Student: The target is a predicted Fe-Mo cluster-binding protein of the NifX family, from Campylobacterota: MRVVYPTDENMGYLSRRGAHFGKAKFYTIIILEDGKIVDVDVIENPGHSSGACANAVSNIMALNPDALVVSGIGGSPAAKFAEAGLDVYYDPESPTVEKSIEKLLKNELKNISGQGTCSAH

The starting binder is an antibody Fv: VH: QVQLVQSGAEVKKPGASVKVSCETSGYTFTHDNSSWVRQAPGHGLEWMGWINPNIGETNYAQKLQGRVTMTTDTSTSTAYMELRSLRSDDTAVYYCARSRPGRRSLDYWGQGTLVTVSS VL: DIQMTQSPSSVSASVGDRVTITCRASQGIEDKLAWFQHKPGKAPKLLIYAASTLQSGVPSRFSGSGSGTDFTLTISSLQPEDFATYYCQQYFGQRLTFGQGTRLEIK

The predicted pose of the binder on its target:
């Protein structure tokens, strides 16, 4: 299972999580097998700029994700990920990928596929 | 070894409610979702909904919305499905099944519980 | 909700035959498709998930293919224990749906 985290650092699962899924500097990809981390990959976000919501959906889907974990997401991109069959989990609290992935593995995160977490701006 | 053991068969009258239990073992109950599926005689499988036993999040099949309630008791690793306002077409075998978060394929199933609704 | 349509409704075949069952989704679902085997008096058994990934403990004569809207389950050499009803199931949306089933009868 491939889980994508928007992150502000290239520090693997120790990376600080980005506040906005489309503006993060990196995407950190956690590979899970049987509830265990078996690999970690970090890729620079090609759409690290304004207008990120439209480009961010296609950029993230190009990573072949099974799930995305966000600190916040607007309704329009959340709906697009739901159309693409991607599970989107909401974690507004964990500072790092490591802390967030622990919650995901414990089934502590809400699945918000198709719902935004912030007011559209 | 993963096991899901369901409560016994029930006979109900139209308008009553039924609550089926599913006791689990061999995995950490709160880490995976519990789904419920039914099969009426002469019909195919029908998904009813799932529950996240850690945070209580549920998602129900549209046609059952308002009639079904799924709950859990984490102290006994048991999932429950309650169906209200029973009709004769609710006669079915009811199954519980495990699904992993982010992967909704149903990999382990209970033995099934026959619920008969008759006047 | 996403509708799943299976074909054929039933198939009769002999031991050793190659059997193919198809499943069509009402919209694109990528590879978010599972196949189940269901025998009378038993719980359904997961055969394949992610369209083509074989579940642990399932014989290699079972295979799945397809993506998007059109999917196929193949049994390469039919065995007596394969007599069952087969269901596809999408998990692309949050609300899961099954196909109507294909009954496999062994001659």
């Amino acid at each position: 299972m491939r889980v994508v985290y928007p992150t502000d650092e290239n520090m693997g699962y120790l990376s600080r999580r980005g506040a906005h899924f489309g503006k993060a500097k990196f995407y950190t990809i956690i590979i899970l097998e049987d509830g265990k981390i078996v690999d970690v990959d970090v890729i620079e976000n090609p759409g690290h700029s304004s207008g990120a919501c439209a480009n961010a959906v296609s950029n993230i889907m190009a990573l072949n994700p099974d799930a995305l974990v966000v600190s916040g997401i607007g309704g329009s991109p959340a709906a697009k990920f739901a159309e693409a069959g991607l599970d989107v989990y909401y974690d507004p609290e964990s500072p790092t990928v490591e802390k967030s992935i622990e919650k995901l593995l414990k089934n502590e995160l809400k699945n918000i596929s198709g719902q935004g977490t912030c007011s559209a701006h | 070894q993963v096991q899901l053991v369901q409560s016994g068969a029930e006979v109900k009258k139209p308008g009553a409610s039924v609550k089926v239990s599913c006791e689990t073992s061999g995995y950490t109950f709160t880490h995976d979702n519990s789904s419920w599926v039914r099969q009426a005689p002469g019909h195919g499988l029908e998904w009813m909904g799932w529950i996240n036993p850690n945070i209580g999040e549920t998602n129900y099949a549209q046609k059952l919305q308002g009639r079904v309630t799924m709950t859990t008791d984490t102290s006994t690793s048991t999932a429950y499905m309650e169906l209200r306002s029973l009709r004769s077409d609710d006669t079915a075998v009811y199954y519980c099944a495990r699904s992993r978060p982010g992967r909704r394929s149903l990999d382990y199933w209970g033995q099934g519980t026959l619920v008969t609704v008759s006047s | 909700d996403i509708q799943m349509t299976q074909s054929p409704s039933s198939v009769s075949a002999s031991v050793g035959d190659r059997v193919t069952i198809t499943c069509r989704a009402s919209q694109g679902i990528e590879d978010k498709l599972a196949w189940f085997q269901h025998k009378p008096g038993k719980a359904p058994k997961l055969l394949i998930y992610a369209a083509s990934t074989l579940q642990s403990g399932v014989p290699s004569r079972f295979s799945g293919s397809g993506s998007g809207t059109d999917f196929t389950l193949t049994i390469s050499s039919l065995q007596p224990e394969d007599f069952a009803t087969y269901y596809c199931q999408q998990y692309f949306g949050q609300r899961l749906t099954f196909g109507q089933g294909t009954r496999l009868e062994i001659k």

Where do they meet?

Tutor: Along the target's Asn107 to Ser113 loop, the preceding helix, and a neighboring patch including Asp66, Asp87 and Tyr89. H: and L: mark the binder's heavy and light chains, each numbered sequentially; target residues have no prefix. All structures and outcomes here are model predictions, plausible but untested.

Student: H:Glu57, in CDR-H2, rests against Lys110 and hydrogen-bonds to Asn111's backbone. Tell me if glutamine in its place compromises binding.

Tutor: It doesn't; predicted binding strengthens, making this the current lead. Glutamine keeps the hydrogen bond and packs against Asn111. A neutral amide may be easier to bury here than a charge.

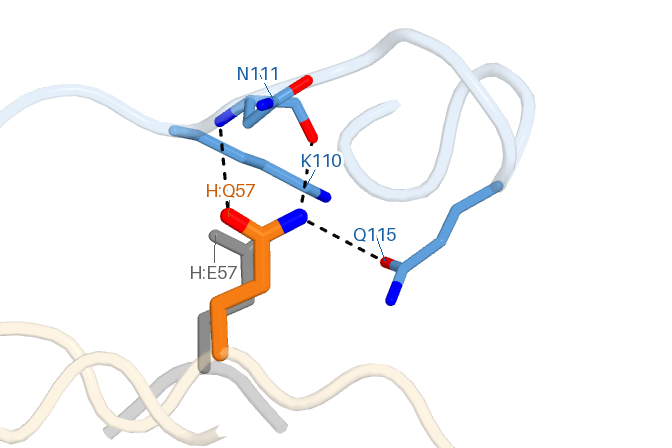
Glutamine in place of H:Glu57 near Lys110 and Asn111, with the old side chain gray, the new orange and target residues blue. These views use one predicted model apiece and draw its polar contacts as dashes; only those that persist from model to model count as bonds in the text.

Student: H:Asn52 hydrogen-bonds to Asn107's side chain and backbone, and H:Gly102's backbone bonds to Tyr89. Do serine at 52 and histidine at 102 hold the target more firmly than the current lead does?

Tutor: No, far less firmly in the prediction, with no reliable placement. Serine may be too short to make both bonds, but either substitution could be responsible.

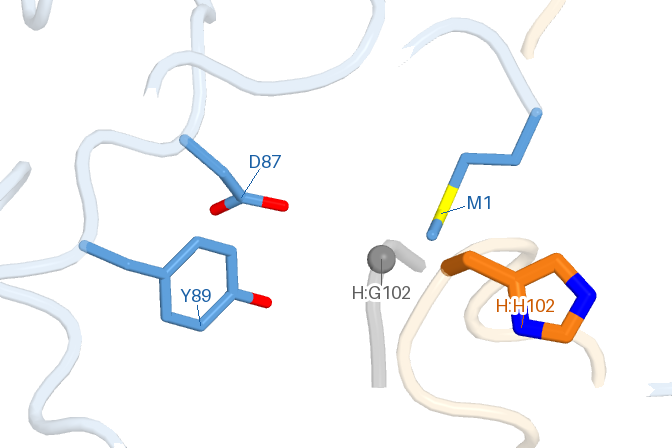
Histidine in place of H:Gly102, overlaid on the earlier pose near Met1, Asp87 and Tyr89.

Student: L:Gln94, in CDR-L3, hydrogen-bonds to Asn111 and Ser113. With threonine there, how would the binder fare?

Tutor: Likely far worse than the current lead; the model finds no convincing arrangement. Threonine is polar too, but probably lacks the reach to bridge those residues.

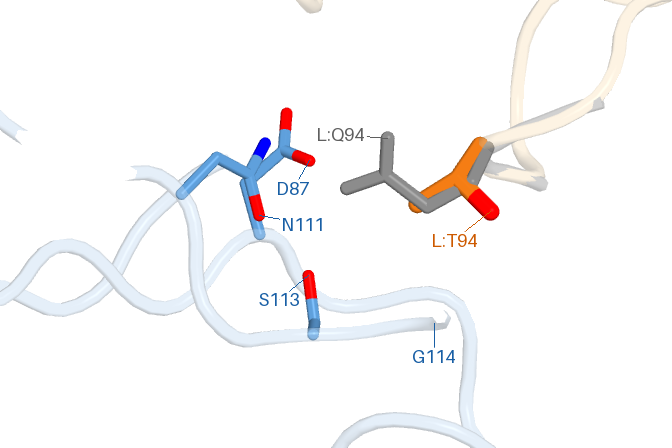
Threonine in place of L:Gln94, overlaid on the earlier pose near Asn111 and Ser113.

Student: Say we put leucine in place of H:Gly102, the CDR-H3 residue bonded to Tyr89. Gain, loss, or no real change?

Tutor: No real change is predicted, so glycine stays. Leucine nestles against Met1, Tyr89 and Leu104, while H:Pro101's backbone takes over the hydrogen bond. The added contacts don't explain why nothing improves.

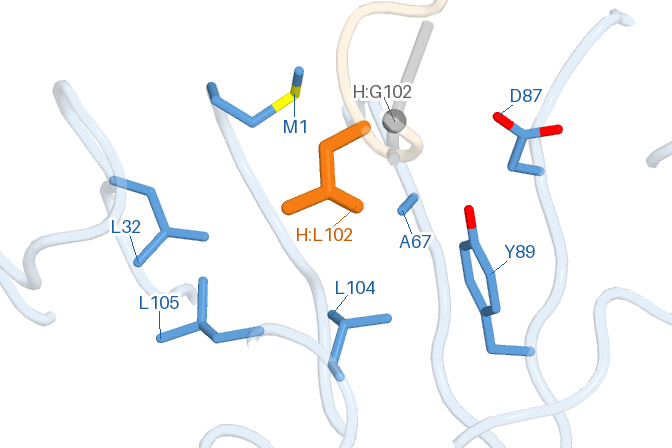
Leucine in place of H:Gly102, with Met1, Tyr89 and Leu104.

Student: H:Gln57 bonds to Asn111, while H:Thr58 has no lasting contact. Tell me if proline at 57 with serine at 58 compromises binding.

Tutor: Yes, predicted binding suffers badly, and the docking becomes uncertain. Proline has no side-chain amide and constrains the backbone, making it the likelier cause, though this step can't separate the two.

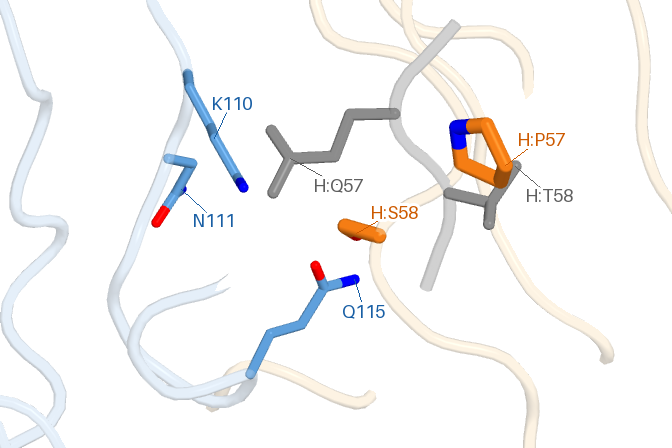
Proline in place of H:Gln57 and serine in place of H:Thr58, overlaid on the earlier pose near Lys110 and Asn111.

Student: H:Thr30, in CDR-H1, bonds to Asn107 through its backbone. I'm curious whether leucine there gives a firmer hold.

Tutor: No, a much weaker one is predicted, without a dependable pose. Leucine has the same backbone atoms, so the contact alone doesn't explain this. Perhaps threonine helps shape the loop.

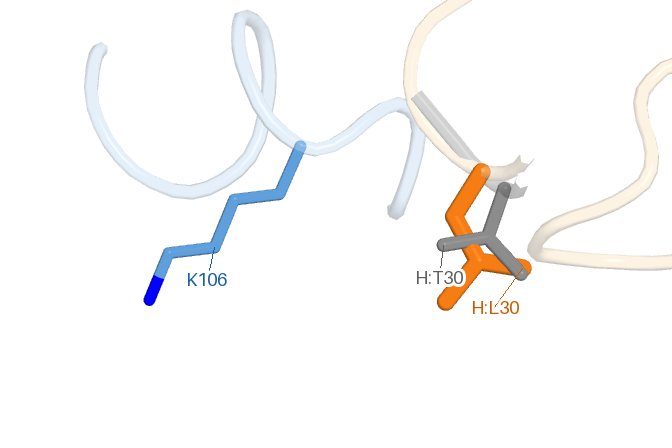
Leucine in place of H:Thr30, overlaid on the earlier pose near Lys106.

Student: Next to H:Gly102 and its Tyr89 bond, H:Arg103 grazes Gly85 and Asp87. How would alanine at 102 and isoleucine at 103 fare?

Tutor: Likely on par with the current lead, which we keep. Alanine packs against Met1, and isoleucine just brushes it. The arginine seems to contribute little.

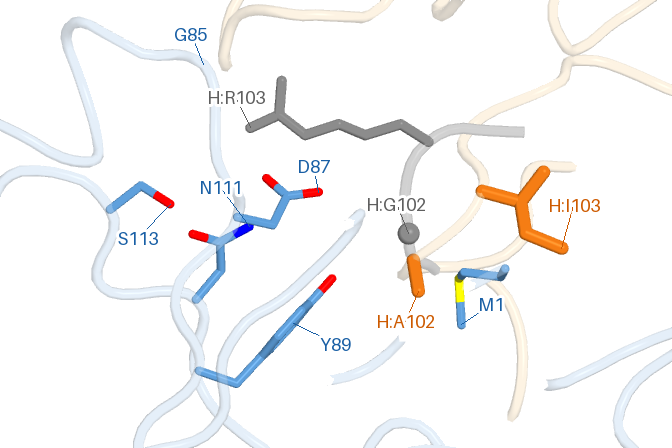
Alanine in place of H:Gly102 and isoleucine in place of H:Arg103, with Met1, Asp87 and Tyr89.

Student: Say we put tyrosine in place of H:Asp32, which skims Asn107, and glutamate in place of H:Gln57, which sits against Asn111. Gain, loss, or neither?

Tutor: A predicted loss. Tyrosine still only skims Asn107. Glutamate keeps the backbone bond but loses the packing on Asn111, and L:Gln94 stops packing on Ser113. Given the first step, I suspect the glutamate.

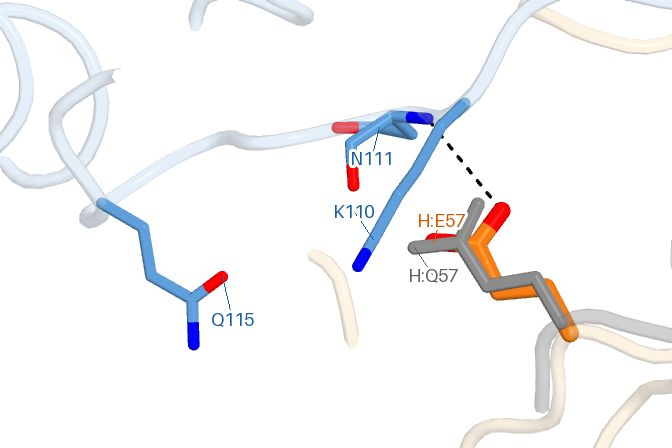
Glutamate in place of H:Gln57, with Lys110 and Asn111.

Student: H:His31 leans on Lys106, and L:Glu30, in CDR-L1, has no regular partner. Tell me if tyrosine at H:31 with arginine at L:30 compromises binding.

Tutor: It doesn't; computed binding improves, and both join the current lead. Tyrosine also leans on Lys106, while arginine hydrogen-bonds to Pro65's backbone. A positive charge may suit the neighborhood of Asp66, but neither substitution can take sole credit.

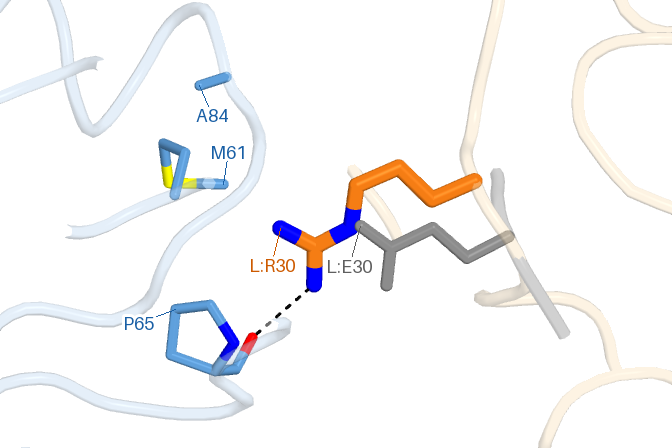
Arginine in place of L:Glu30, with Met61, Pro65 and Ala84.

Student: Does glutamate alone in place of H:Gln57, Asn111's partner, leave the target more firmly bound?

Tutor: No, less firmly, the model predicts. Glutamate hardly meets Lys110 or Asn111, although L:Gln94 gains a bond to Ser113. Despite the nearby lysine, no salt bridge appears to repay its charge.

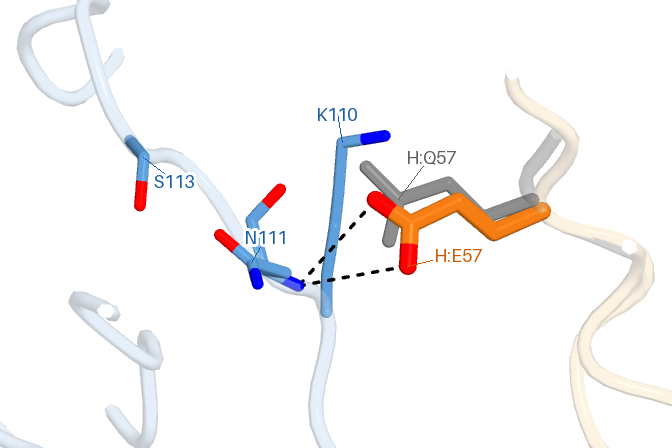
Glutamate in place of H:Gln57, with Lys110, Asn111 and Ser113.

Student: H:Asn54 hydrogen-bonds to Lys106's backbone and lies against Asn107. Were it phenylalanine, how would the binder fare?

Tutor: Likely far worse than the current lead, with no trustworthy pose. The ring cannot supply that bond and may crowd the end of the helix.

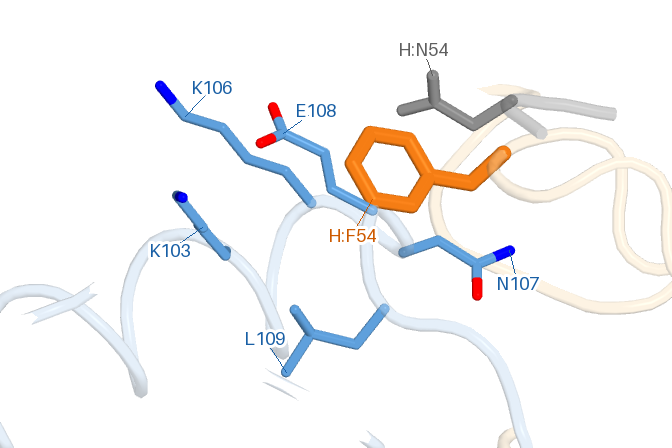
Phenylalanine in place of H:Asn54, overlaid on the earlier pose near Lys106 and Asn107.

Student: Say we combine leucine in place of H:Gly102, beside Tyr89, with lysine in place of H:Arg104, which forms a salt bridge with Asp87. Gain, loss, or neither?

Tutor: A predicted gain, and both enter the current lead. Lysine keeps the salt bridge, leucine packs against Tyr89 and Leu104, and H:Pro101's backbone bonds to Tyr89. Leucine alone made little difference earlier, so the benefit may come from lysine, the pairing, or leucine in this newer background.

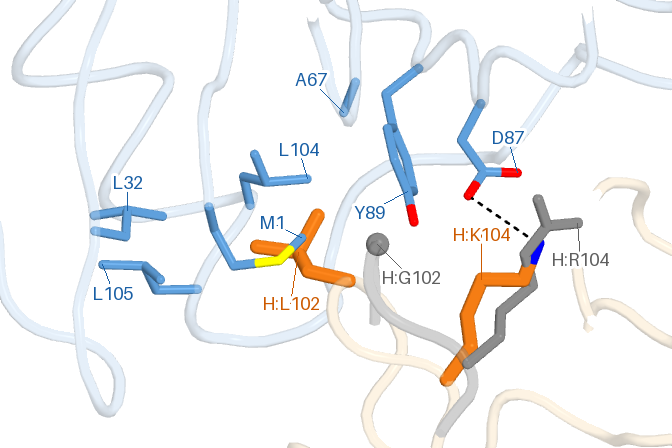
Leucine in place of H:Gly102 and lysine in place of H:Arg104, with Asp87, Tyr89 and Leu104.

Student: H:Tyr31 rests on Lys106, and H:Asn52 bonds twice to Asn107. Tell me if threonine at 31 with tyrosine at 52 compromises binding.

Tutor: Yes, severely, by prediction. Threonine still meets Lys106, but tyrosine only brushes Tyr89, Asn107, Leu109 and Asn111. H:Thr30 and H:Asn54 lose their contacts with Asn107, and L:Gln94 its bond to Asn111. Replacing H:Asn52 probably unsettles this network, though it is never changed alone.

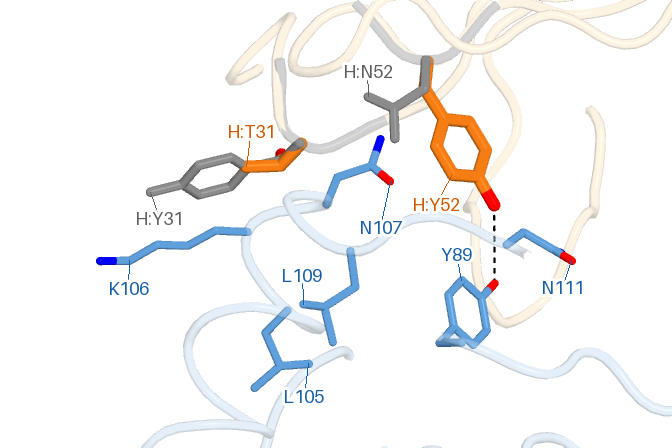
Tyrosine in place of H:Asn52 and threonine in place of H:Tyr31, with Lys106, Asn107 and Asn111.

Student: What about tyrosine alone in place of H:Asp32, at the fringe of Asn107? Is the hold firmer?

Tutor: No, about as firm in the model, so aspartate stays. Tyrosine remains just as peripheral, which supports blaming glutamate for their earlier joint loss.

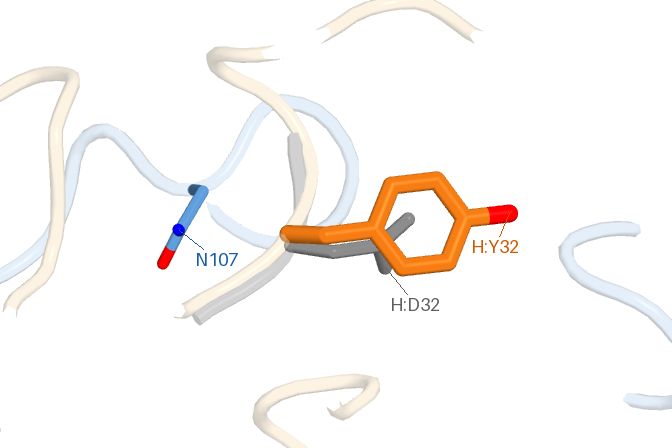
Tyrosine in place of H:Asp32, with Asn107.

Student: Which design is best overall?

Tutor: The one carrying H:Tyr31, H:Gln57, H:Leu102, H:Lys104 and L:Arg30. Its interface is confidently modelled, and it is predicted to bind far better than the start: VH: QVQLVQSGAEVKKPGASVKVSCETSGYTFTYDNSSWVRQAPGHGLEWMGWINPNIGQTNYAQKLQGRVTMTTDTSTSTAYMELRSLRSDDTAVYYCARSRPLRKSLDYWGQGTLVTVSS VL: DIQMTQSPSSVSASVGDRVTITCRASQGIRDKLAWFQHKPGKAPKLLIYAASTLQSGVPSRFSGSGSGTDFTLTISSLQPEDFATYYCQQYFGQRLTFGQGTRLEIK

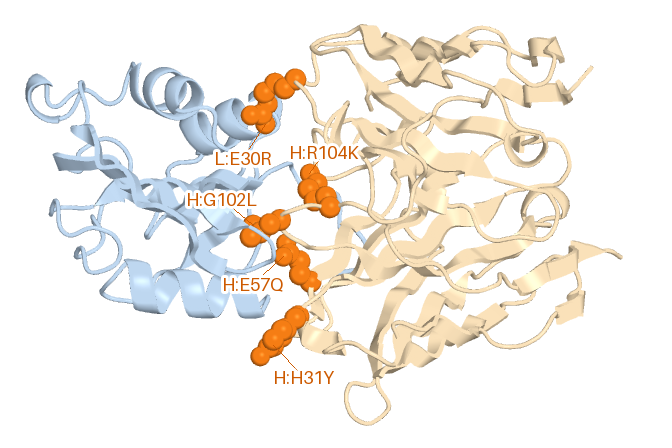
The final complex, with the target pale blue, the binder pale orange and side chains that differ from the start as orange spheres.

Student: So what does this target want?

Tutor: The predictions favor a polar network around Asn107 and Lys106, built from H:Thr30's backbone and asparagines at H:33, H:52 and H:54. They favor glutamines at H:57 and L:94, whose long, neutral amides reach Asn111 and, for L:94, Ser113. Positive side chains at H:104 and L:32 pair with Asp87 and Asp66, while L:Arg30 reaches the backbone of Pro65 and Gly85. Around these, H:Tyr31 packs on Lys106, H:Ile55 on Glu108 and Lys110, H:Leu102 on Tyr89 and Leu104, and L:Phe92 on Ala84 and Gly85.

They disfavor glutamate at H:57, threonine at L:94, leucine at H:30, phenylalanine at H:54 and, less certainly, proline at H:57 or replacing H:Asn52. Hydrophobic bulk is tolerated at H:102, but appears costly where it displaces the polar residues around Asn107.